Nanobody design against an AfsR/SARP family regulator

The target is an AfsR/SARP family transcriptional regulator from Actinomadura.

Target sequence: MNFGILGPLTVWREGERLDLGTPKARVLLAVLLCHAGTPVPEDQLIGALWGDAPPKSAGKNVQTYVHRLRRRLGDPARVVRQGPGYLVSLVRDELDAARFEDLAAQGAPRRRPVSRRRRPAICAKR

Starting nanobody, numbered sequentially along the chain: EVQLVESGGGLVQPGGSLRLSCAASGFTFGNYFMSWVRQAPGKGLEWVSYIGWEGDYSNYADSVKGRFTISRDNSKNTLYLQMNSLRAEDTASYYCARNYGGSKRPDVWGQGTLVTVSS

Computed backbone of the complex, before any changes:
């Protein structure tokens, strides 16, 4: 499966682009992919989805979006609950931003891997 | 060939420490979450710990939190488990496993290393 966040959010499985459903489900996946490799706390997901105006049911709504996302991805093990949050389960080179980061590092002789911050535009806060 | 080879097991007294190593080959090590799984004699598999791609995230079973530390060195293609304050119930074969991030379904296993905690 291939995930893209360097441009618009895309997901490819066996050469077929997946339909990720509603805008909220797409935002949820985008946030998880921007933090791939670490869990995203539920309160951070709520902030990304609704900003300063979350509904009272925000926690329940996140669970619903996670359920829908799992169905759309075709594998419930792709979105994993970890403590108070969620993470996307992937091999690092399934993500275009991670592949780009690794290719950029190969072009530079012996650099210290500290404080390098390359953020796709989709990961910038609106 | 994808291979995971564990080492560092042995006999240790209760309260002692061991450091397990897992040498990985045949794949891009930094692309995978890695985990430790153990099997006590006559028992089923028990997940122990996993670690993210660059070692900046890890998680543990409640039974080992505060006593065990998972780590990795991607430049050496090696996974580690530092086991402190060992107890008799930690006696098991310890397996290195490769998996997707956060997944509990490893796709490649090592052959294991035996840890015996006995007086």
């Amino acid at each position: 499966m291939n995930f893209g966040i360097l441009g618009p959010l895309t997901v490819w499985r066996e050469g077929e682009r997946l339909d990720l459903g509603t805008p909220k489900a797409r935002v949820l996946l985008a946030v998880l992919l921007c933090h791939a490799g670490t869990p995203v706390p539920e309160d951070q997901l709520i902030g990304a989805l609704w900003g300063d105006a979350p509904p009272k049911s925000a926690g329940k709504n996140v669970q619903t979006y996670v359920h829908r996302l799992r169905r759309r991805l075709g594998d419930p093990a792709r979105v994993v609950r970890q403590g108070p949050g969620y993470l996307v389960s992937l091999v690092r080179d399934e993500l275009d931003a991670a592949r780009f980061e690794d290719l950029a590092a190969q072009g530079a002789p012996r650099r210290r891997p500290v404080s390098r911050r390359r953020r796709p535009a989709i990961c910038a806060k609106r | 060939e994808v291979q995971l080879v564990e080492s560092g097991g042995g006999l240790v007294q209760p309260g002692g420490s061991l450091r397990l190593s897992c040498a990985a080959s045949g794949f891009t090590f930094g692309n995978y979450f890695m985990s430790w799984v153990r099997q006590a004699p006559g028992k089923g598999l028990e997940w122990v710990s996993y670690i993210g791609w660059e070692g900046d995230y890890s998680n543990y079973a409640d039974s080992v939190k505060g006593r065990f530390t998972i780590s990795r060195d991607n430049s050496k293609n090696t996974l580690y488990l530092q086991m402190n304050s060992l107890r008799a119930e930690d006696t098991a074969s310890y397996y290195c496993a490769r998996n997707y991030g956060g997944s509990k379904r490893p796709d490649v296993w090592g052959q294991g290393t035996l840890v015996t905690v006995s007086s």

All structures and binding effects here, however plausible, are computed predictions rather than measurements.

The first step makes the replacements Y57F in CDR2 and S103K in CDR3, and the predicted effect is neutral. Binder F57 still rests against target P39, but without a hydroxyl it trades the hydrogen bond to target Q82 for packing. Binder S103 only grazes target V80 and S89, and K103 finds no lasting partner. The starting design remains the reference, the best design so far, on which each step is built.

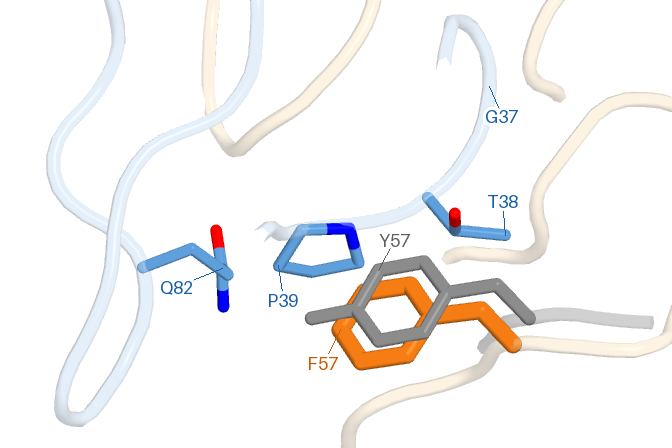
Y57F near target G37, T38, P39 and Q82, with the old side chain gray, the new one orange and target residues blue. These views use one predicted model apiece and draw its polar contacts as dashes; the text counts only contacts that most of the models share.

With N59A in CDR2, the nanobody is about as likely to bind, by the model. Asparagine and alanine both just brush target Q82, so the amide seems to add little. The replacement is not kept.

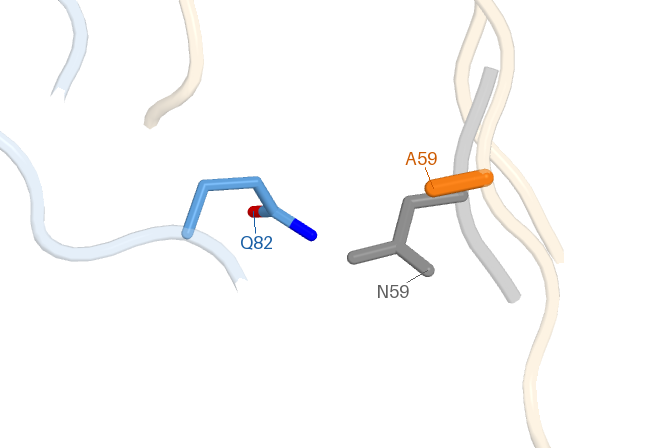
N59A beside target Q82.

D56S, also in CDR2, leaves the prediction essentially unchanged. Either side chain makes only a glancing contact with target T38, suggesting that the negative charge matters little here. The reference stands.

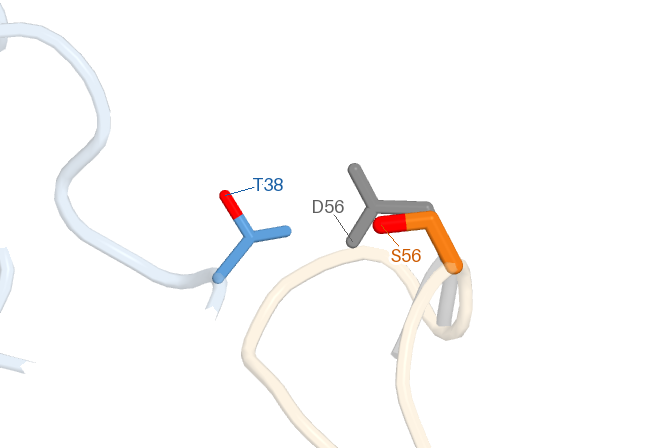
D56S beside target T38.

Next comes E54Y in CDR2, and the predicted effect is strongly positive. The glutamate forms a salt bridge with target R92, whereas the tyrosine hydrogen-bonds to R92 and lies against both it and target R116. Binder Y57 also gains contact with target T38. A tyrosine can offer arginine a flat face and a polar partner at once, which may be worth more than an exposed charge pair. This design becomes the reference.

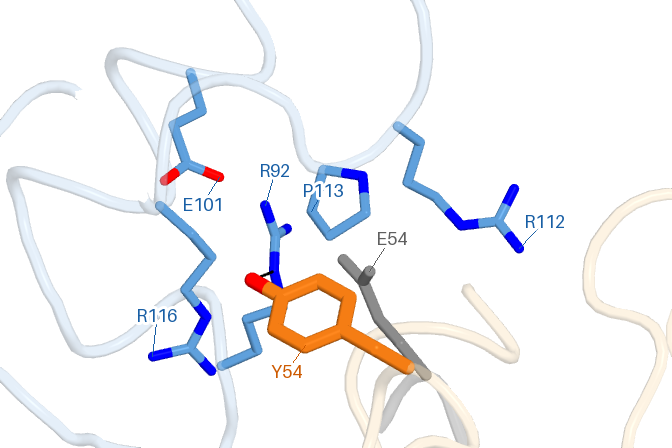
E54Y among target R92, E101, R112, P113 and R116.

Y54W makes the design less likely to bind, by the model. Tryptophan still lies against target R92 and reaches target R112 and P113 in place of R116, but the hydrogen bond to R92 is gone. A salt bridge gained between binder R105 and target D75 does not make up the difference. A larger ring apparently cannot stand in for the phenol, and Y54 stays.

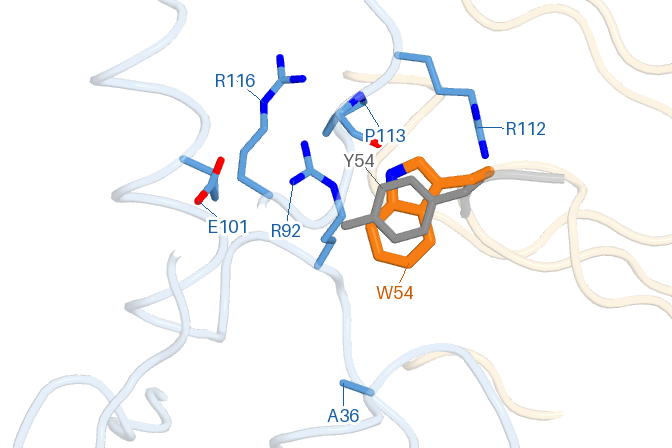
Y54W with target R92, R112, P113 and R116.

The following step pairs N99D with Y100F in CDR3, with a positive predicted effect. Binder position 99 has no stable target contact before or after. Binder Y100 touches target V91 and has a backbone hydrogen bond to target S89; F100 gives up that bond but nestles against target R78, S89, L90 and V91. Binder R105 gains a salt bridge to target D75 and contact with target A77. Losing the hydroxyl may let the ring settle more fully, although the two replacements cannot be credited separately. Both enter the reference.

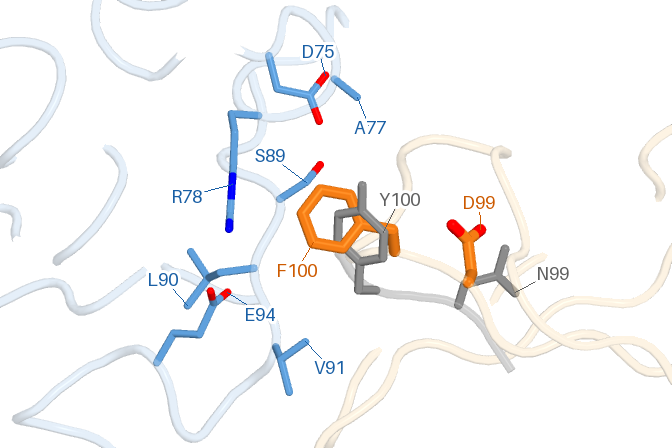
Y100F and N99D near target R78, S89, L90 and V91.

Y54D together with F100Y leaves the nanobody much less likely to bind, by the model. The short aspartate hardly reaches target R92, losing the tyrosine's packing and hydrogen bond. Binder Y100 recovers the backbone hydrogen bond to target S89, but its packing shrinks to target V91 alone. Either loss could contribute, and neither replacement is kept.

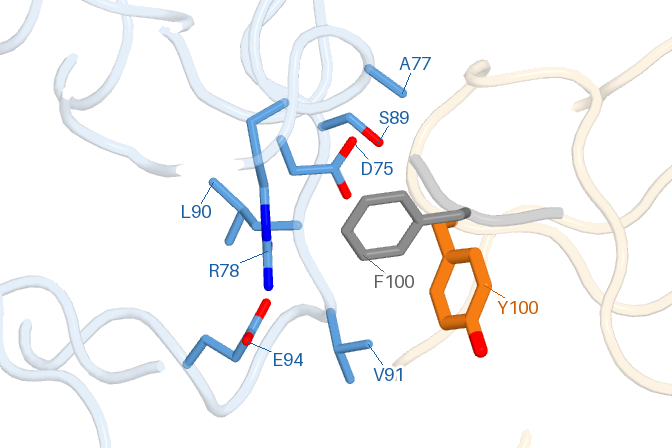
F100Y near target R78, S89, L90 and V91.

For Y54G, the predicted effect is negative. Glycine has no side chain to hold target R92, and binder Y57 also loses its contact with target T38. Added loop flexibility might compound the loss of the ring. The reference is unchanged.

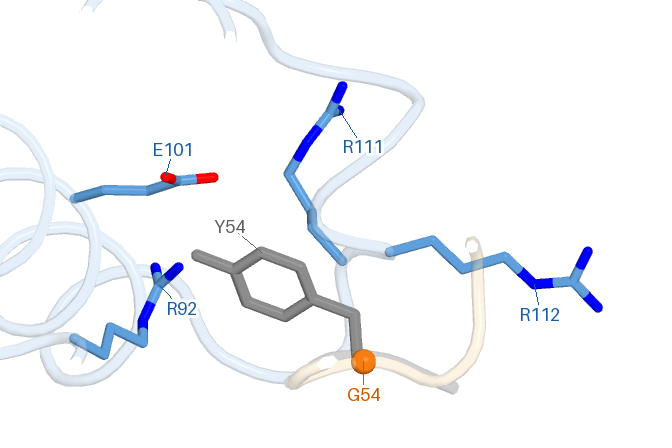
Y54G with target R92, E101, R111 and R112.

Y54A also has a negative predicted effect and is dropped. Alanine restrains the backbone more than glycine does, yet it too leaves target R92 unengaged. This points to the missing tyrosine contacts, more than flexibility, as the shared cause.

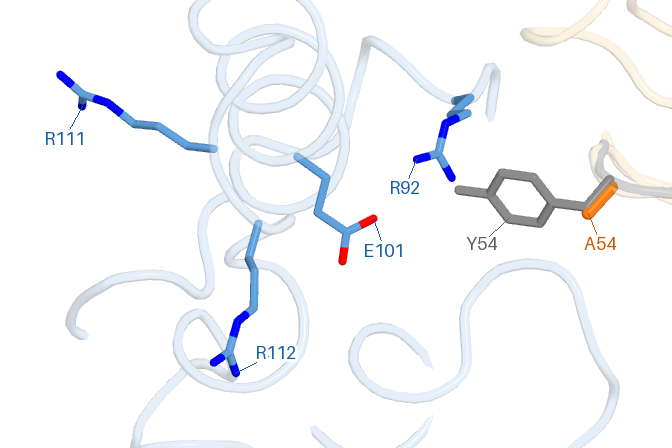
Y54A with target R92, E101, R111 and R112.

In CDR3, S103G has a strongly negative predicted effect. The serine only skims target A77, V80 and S89, but with glycine those contacts vanish and the nanobody shifts on the target. Binder G101 loses its backbone hydrogen bond to target S89, and binder R105 loses both its salt bridge to target D75 and its contact with target A77. The serine, which is retained, may help shape the loop for its neighbors.

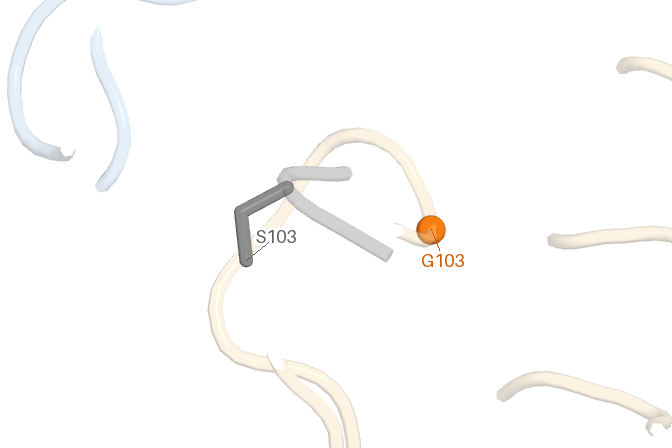
S103G, with the old binder overlaid on the new pose and no target residue close enough to show.

Combining N31H in CDR1 with W53Y in CDR2 makes binding much less likely, by the model. In the reference, binder N31 sits against target R92 and D93, with a backbone-to-backbone hydrogen bond to the former and another hydrogen bond to the latter. Binder W53 covers target A36, G37, L90 and R92. The variant cannot be placed reliably on the target, so its contacts are unknown and neither replacement can be singled out. Both are discarded.

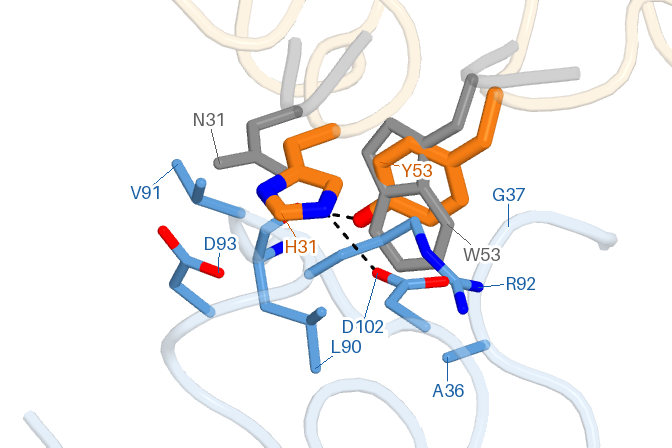
W53Y and N31H with target A36, G37, L90, R92 and D93.

The predicted effect of D56G with F100L is strongly negative. Binder position 56 makes no persistent contact in either form. Binder L100 gains a backbone hydrogen bond to target S89 but packs only against target L90, where phenylalanine also spans R78, S89 and V91. Leucine may cover this surface less well than a flat ring, though the glycine could also loosen CDR2. The pair is not carried forward.

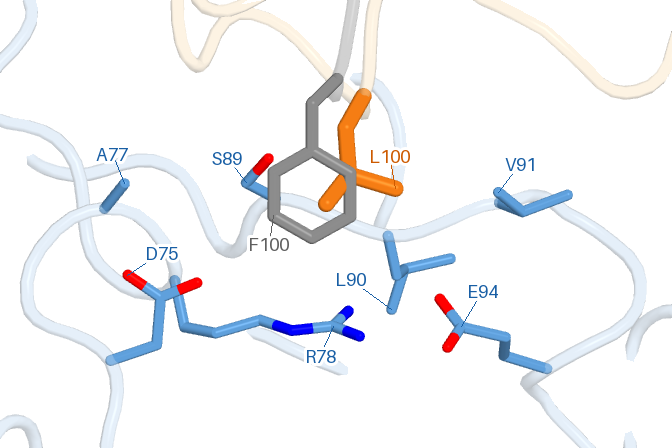
F100L near target R78, S89, L90 and V91.

Y54E restores the starting residue, and the design is much less likely to bind, by the model. The tyrosine's contacts with target R92 give way to a faint touch, and the original salt bridge does not return. Since glutamate fares worse than alanine or glycine, its charge may carry a cost, perhaps from nearby target E101. The reference keeps Y54.

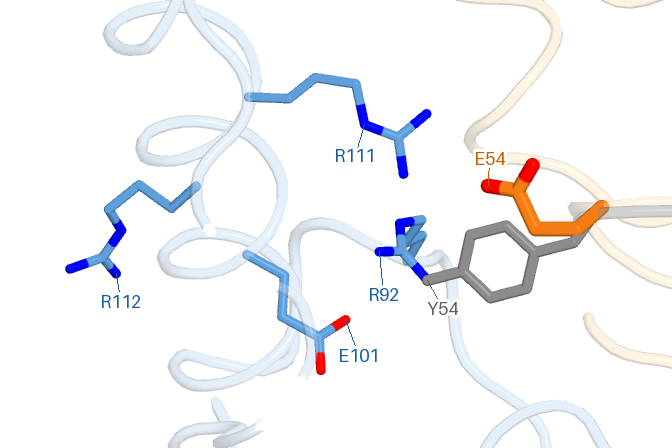
Y54E with target R92, E101, R111 and R112.

With K104Y in CDR3, the predicted effect is negative. The lysine has no regular partner on the target, and the tyrosine merely grazes target Q82. These contacts do not explain the decline, and K104 stays.

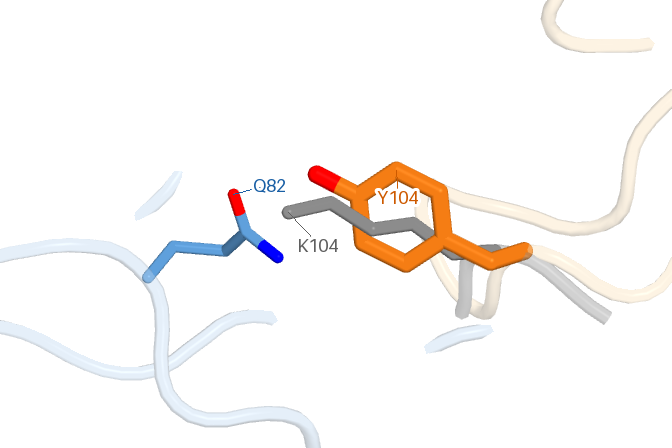
K104Y beside target Q82.

N31Q lengthens a CDR1 side chain by one methylene, and the predicted effect is strongly negative. Glutamine keeps the same kinds of hydrogen bonds and packing with target R92 and D93, so the contacts offer no explanation. The site may be sensitive to the exact reach of the amide. The replacement is rejected.

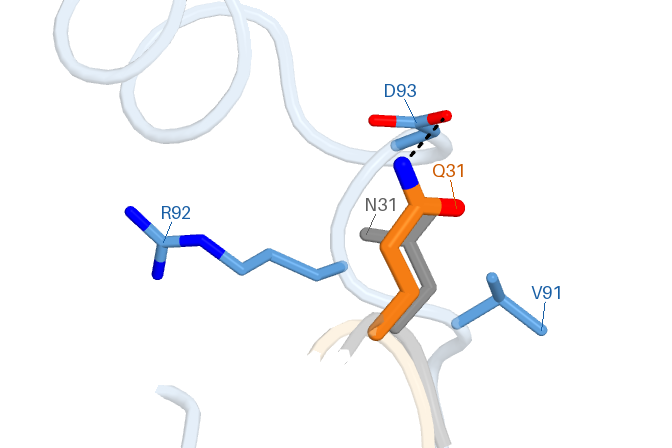
N31Q with target V91, R92 and D93.

A step combining Y32L in CDR1 and Y57Q in CDR2 makes the design far less likely to bind, by the model. Binder L32 still meets target V91, while Q57 keeps target T38 but loses P39. The nanobody shifts: its F33 gains contact with target T38, its W53 with target V91, and its G101 forms a backbone-to-backbone hydrogen bond with target L90. In exchange, binder N31 stops packing against target R92, binder W53 leaves target G37, and binder Y50 loses its hydrogen bond to target Q82. One or both of the replaced tyrosines may help set the orientation, and both are retained.

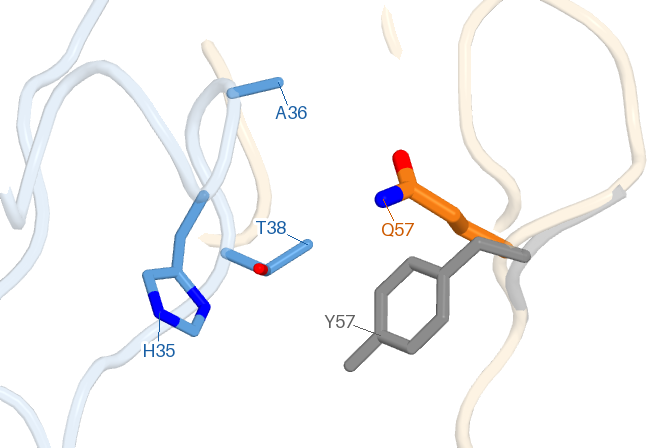
Y57Q near target H35, A36 and T38, with the old binder overlaid on the new pose.

For P106F in CDR3, the predicted effect is positive. Neither proline nor phenylalanine holds a contact with the target, and binder R105 loses its packing against target A77, so the contacts do not account for the gain. An indirect effect on loop shape is possible. F106 joins the reference.

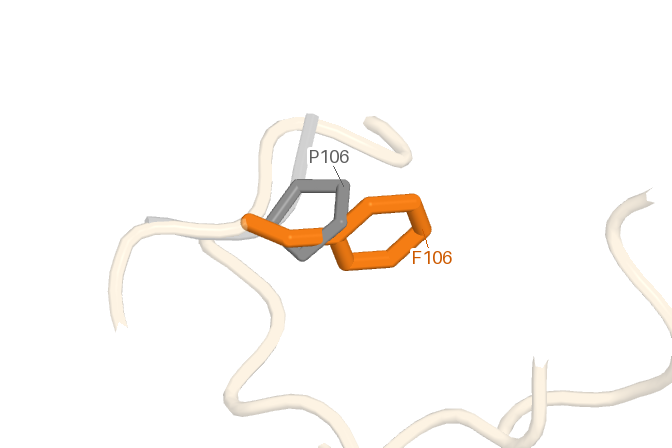
P106F, with no target residue close enough to show.

The best design overall carries E54Y, N99D, Y100F and P106F. By the model, it is much more likely to bind than the starting nanobody, and its interface is predicted with confidence.

Final sequence: EVQLVESGGGLVQPGGSLRLSCAASGFTFGNYFMSWVRQAPGKGLEWVSYIGWYGDYSNYADSVKGRFTISRDNSKNTLYLQMNSLRAEDTASYYCARDFGGSKRFDVWGQGTLVTVSS

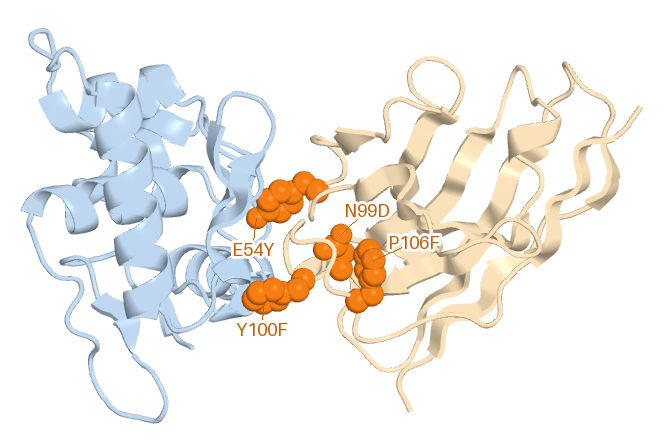
The final complex, with the target pale blue, the binder pale orange and side chains that differ from the start as orange spheres.

The predictions favor a binder that lays aromatic side chains over target S89 to R92 and A36 to P39. They prefer tyrosine at binder position 54, to pack against and hydrogen-bond with target R92. They also favor phenylalanine at binder position 100, introduced together with D99, covering target A77, R78 and S89 to V91. Binder Y32, F33, W53 and Y57 complete the aromatic surface, with phenylalanine apparently tolerated at 57. Polar links run from binder N31 to target R92 and D93, binder Y50 to target Q82, binder G101 to target S89, and binder R105 to target D75. In CDR3, S103, K104 and F106 are favored despite little or no direct contact, while binder positions 56 and 59 accept serine and alanine, respectively.

The predictions disfavor acidic residues, very small residues or tryptophan at binder position 54, glutamine at 31, glycine at 103 and tyrosine at 104. On evidence from paired replacements only, they also argue against tyrosine or leucine at 100, N31H with W53Y, and Y32L with Y57Q.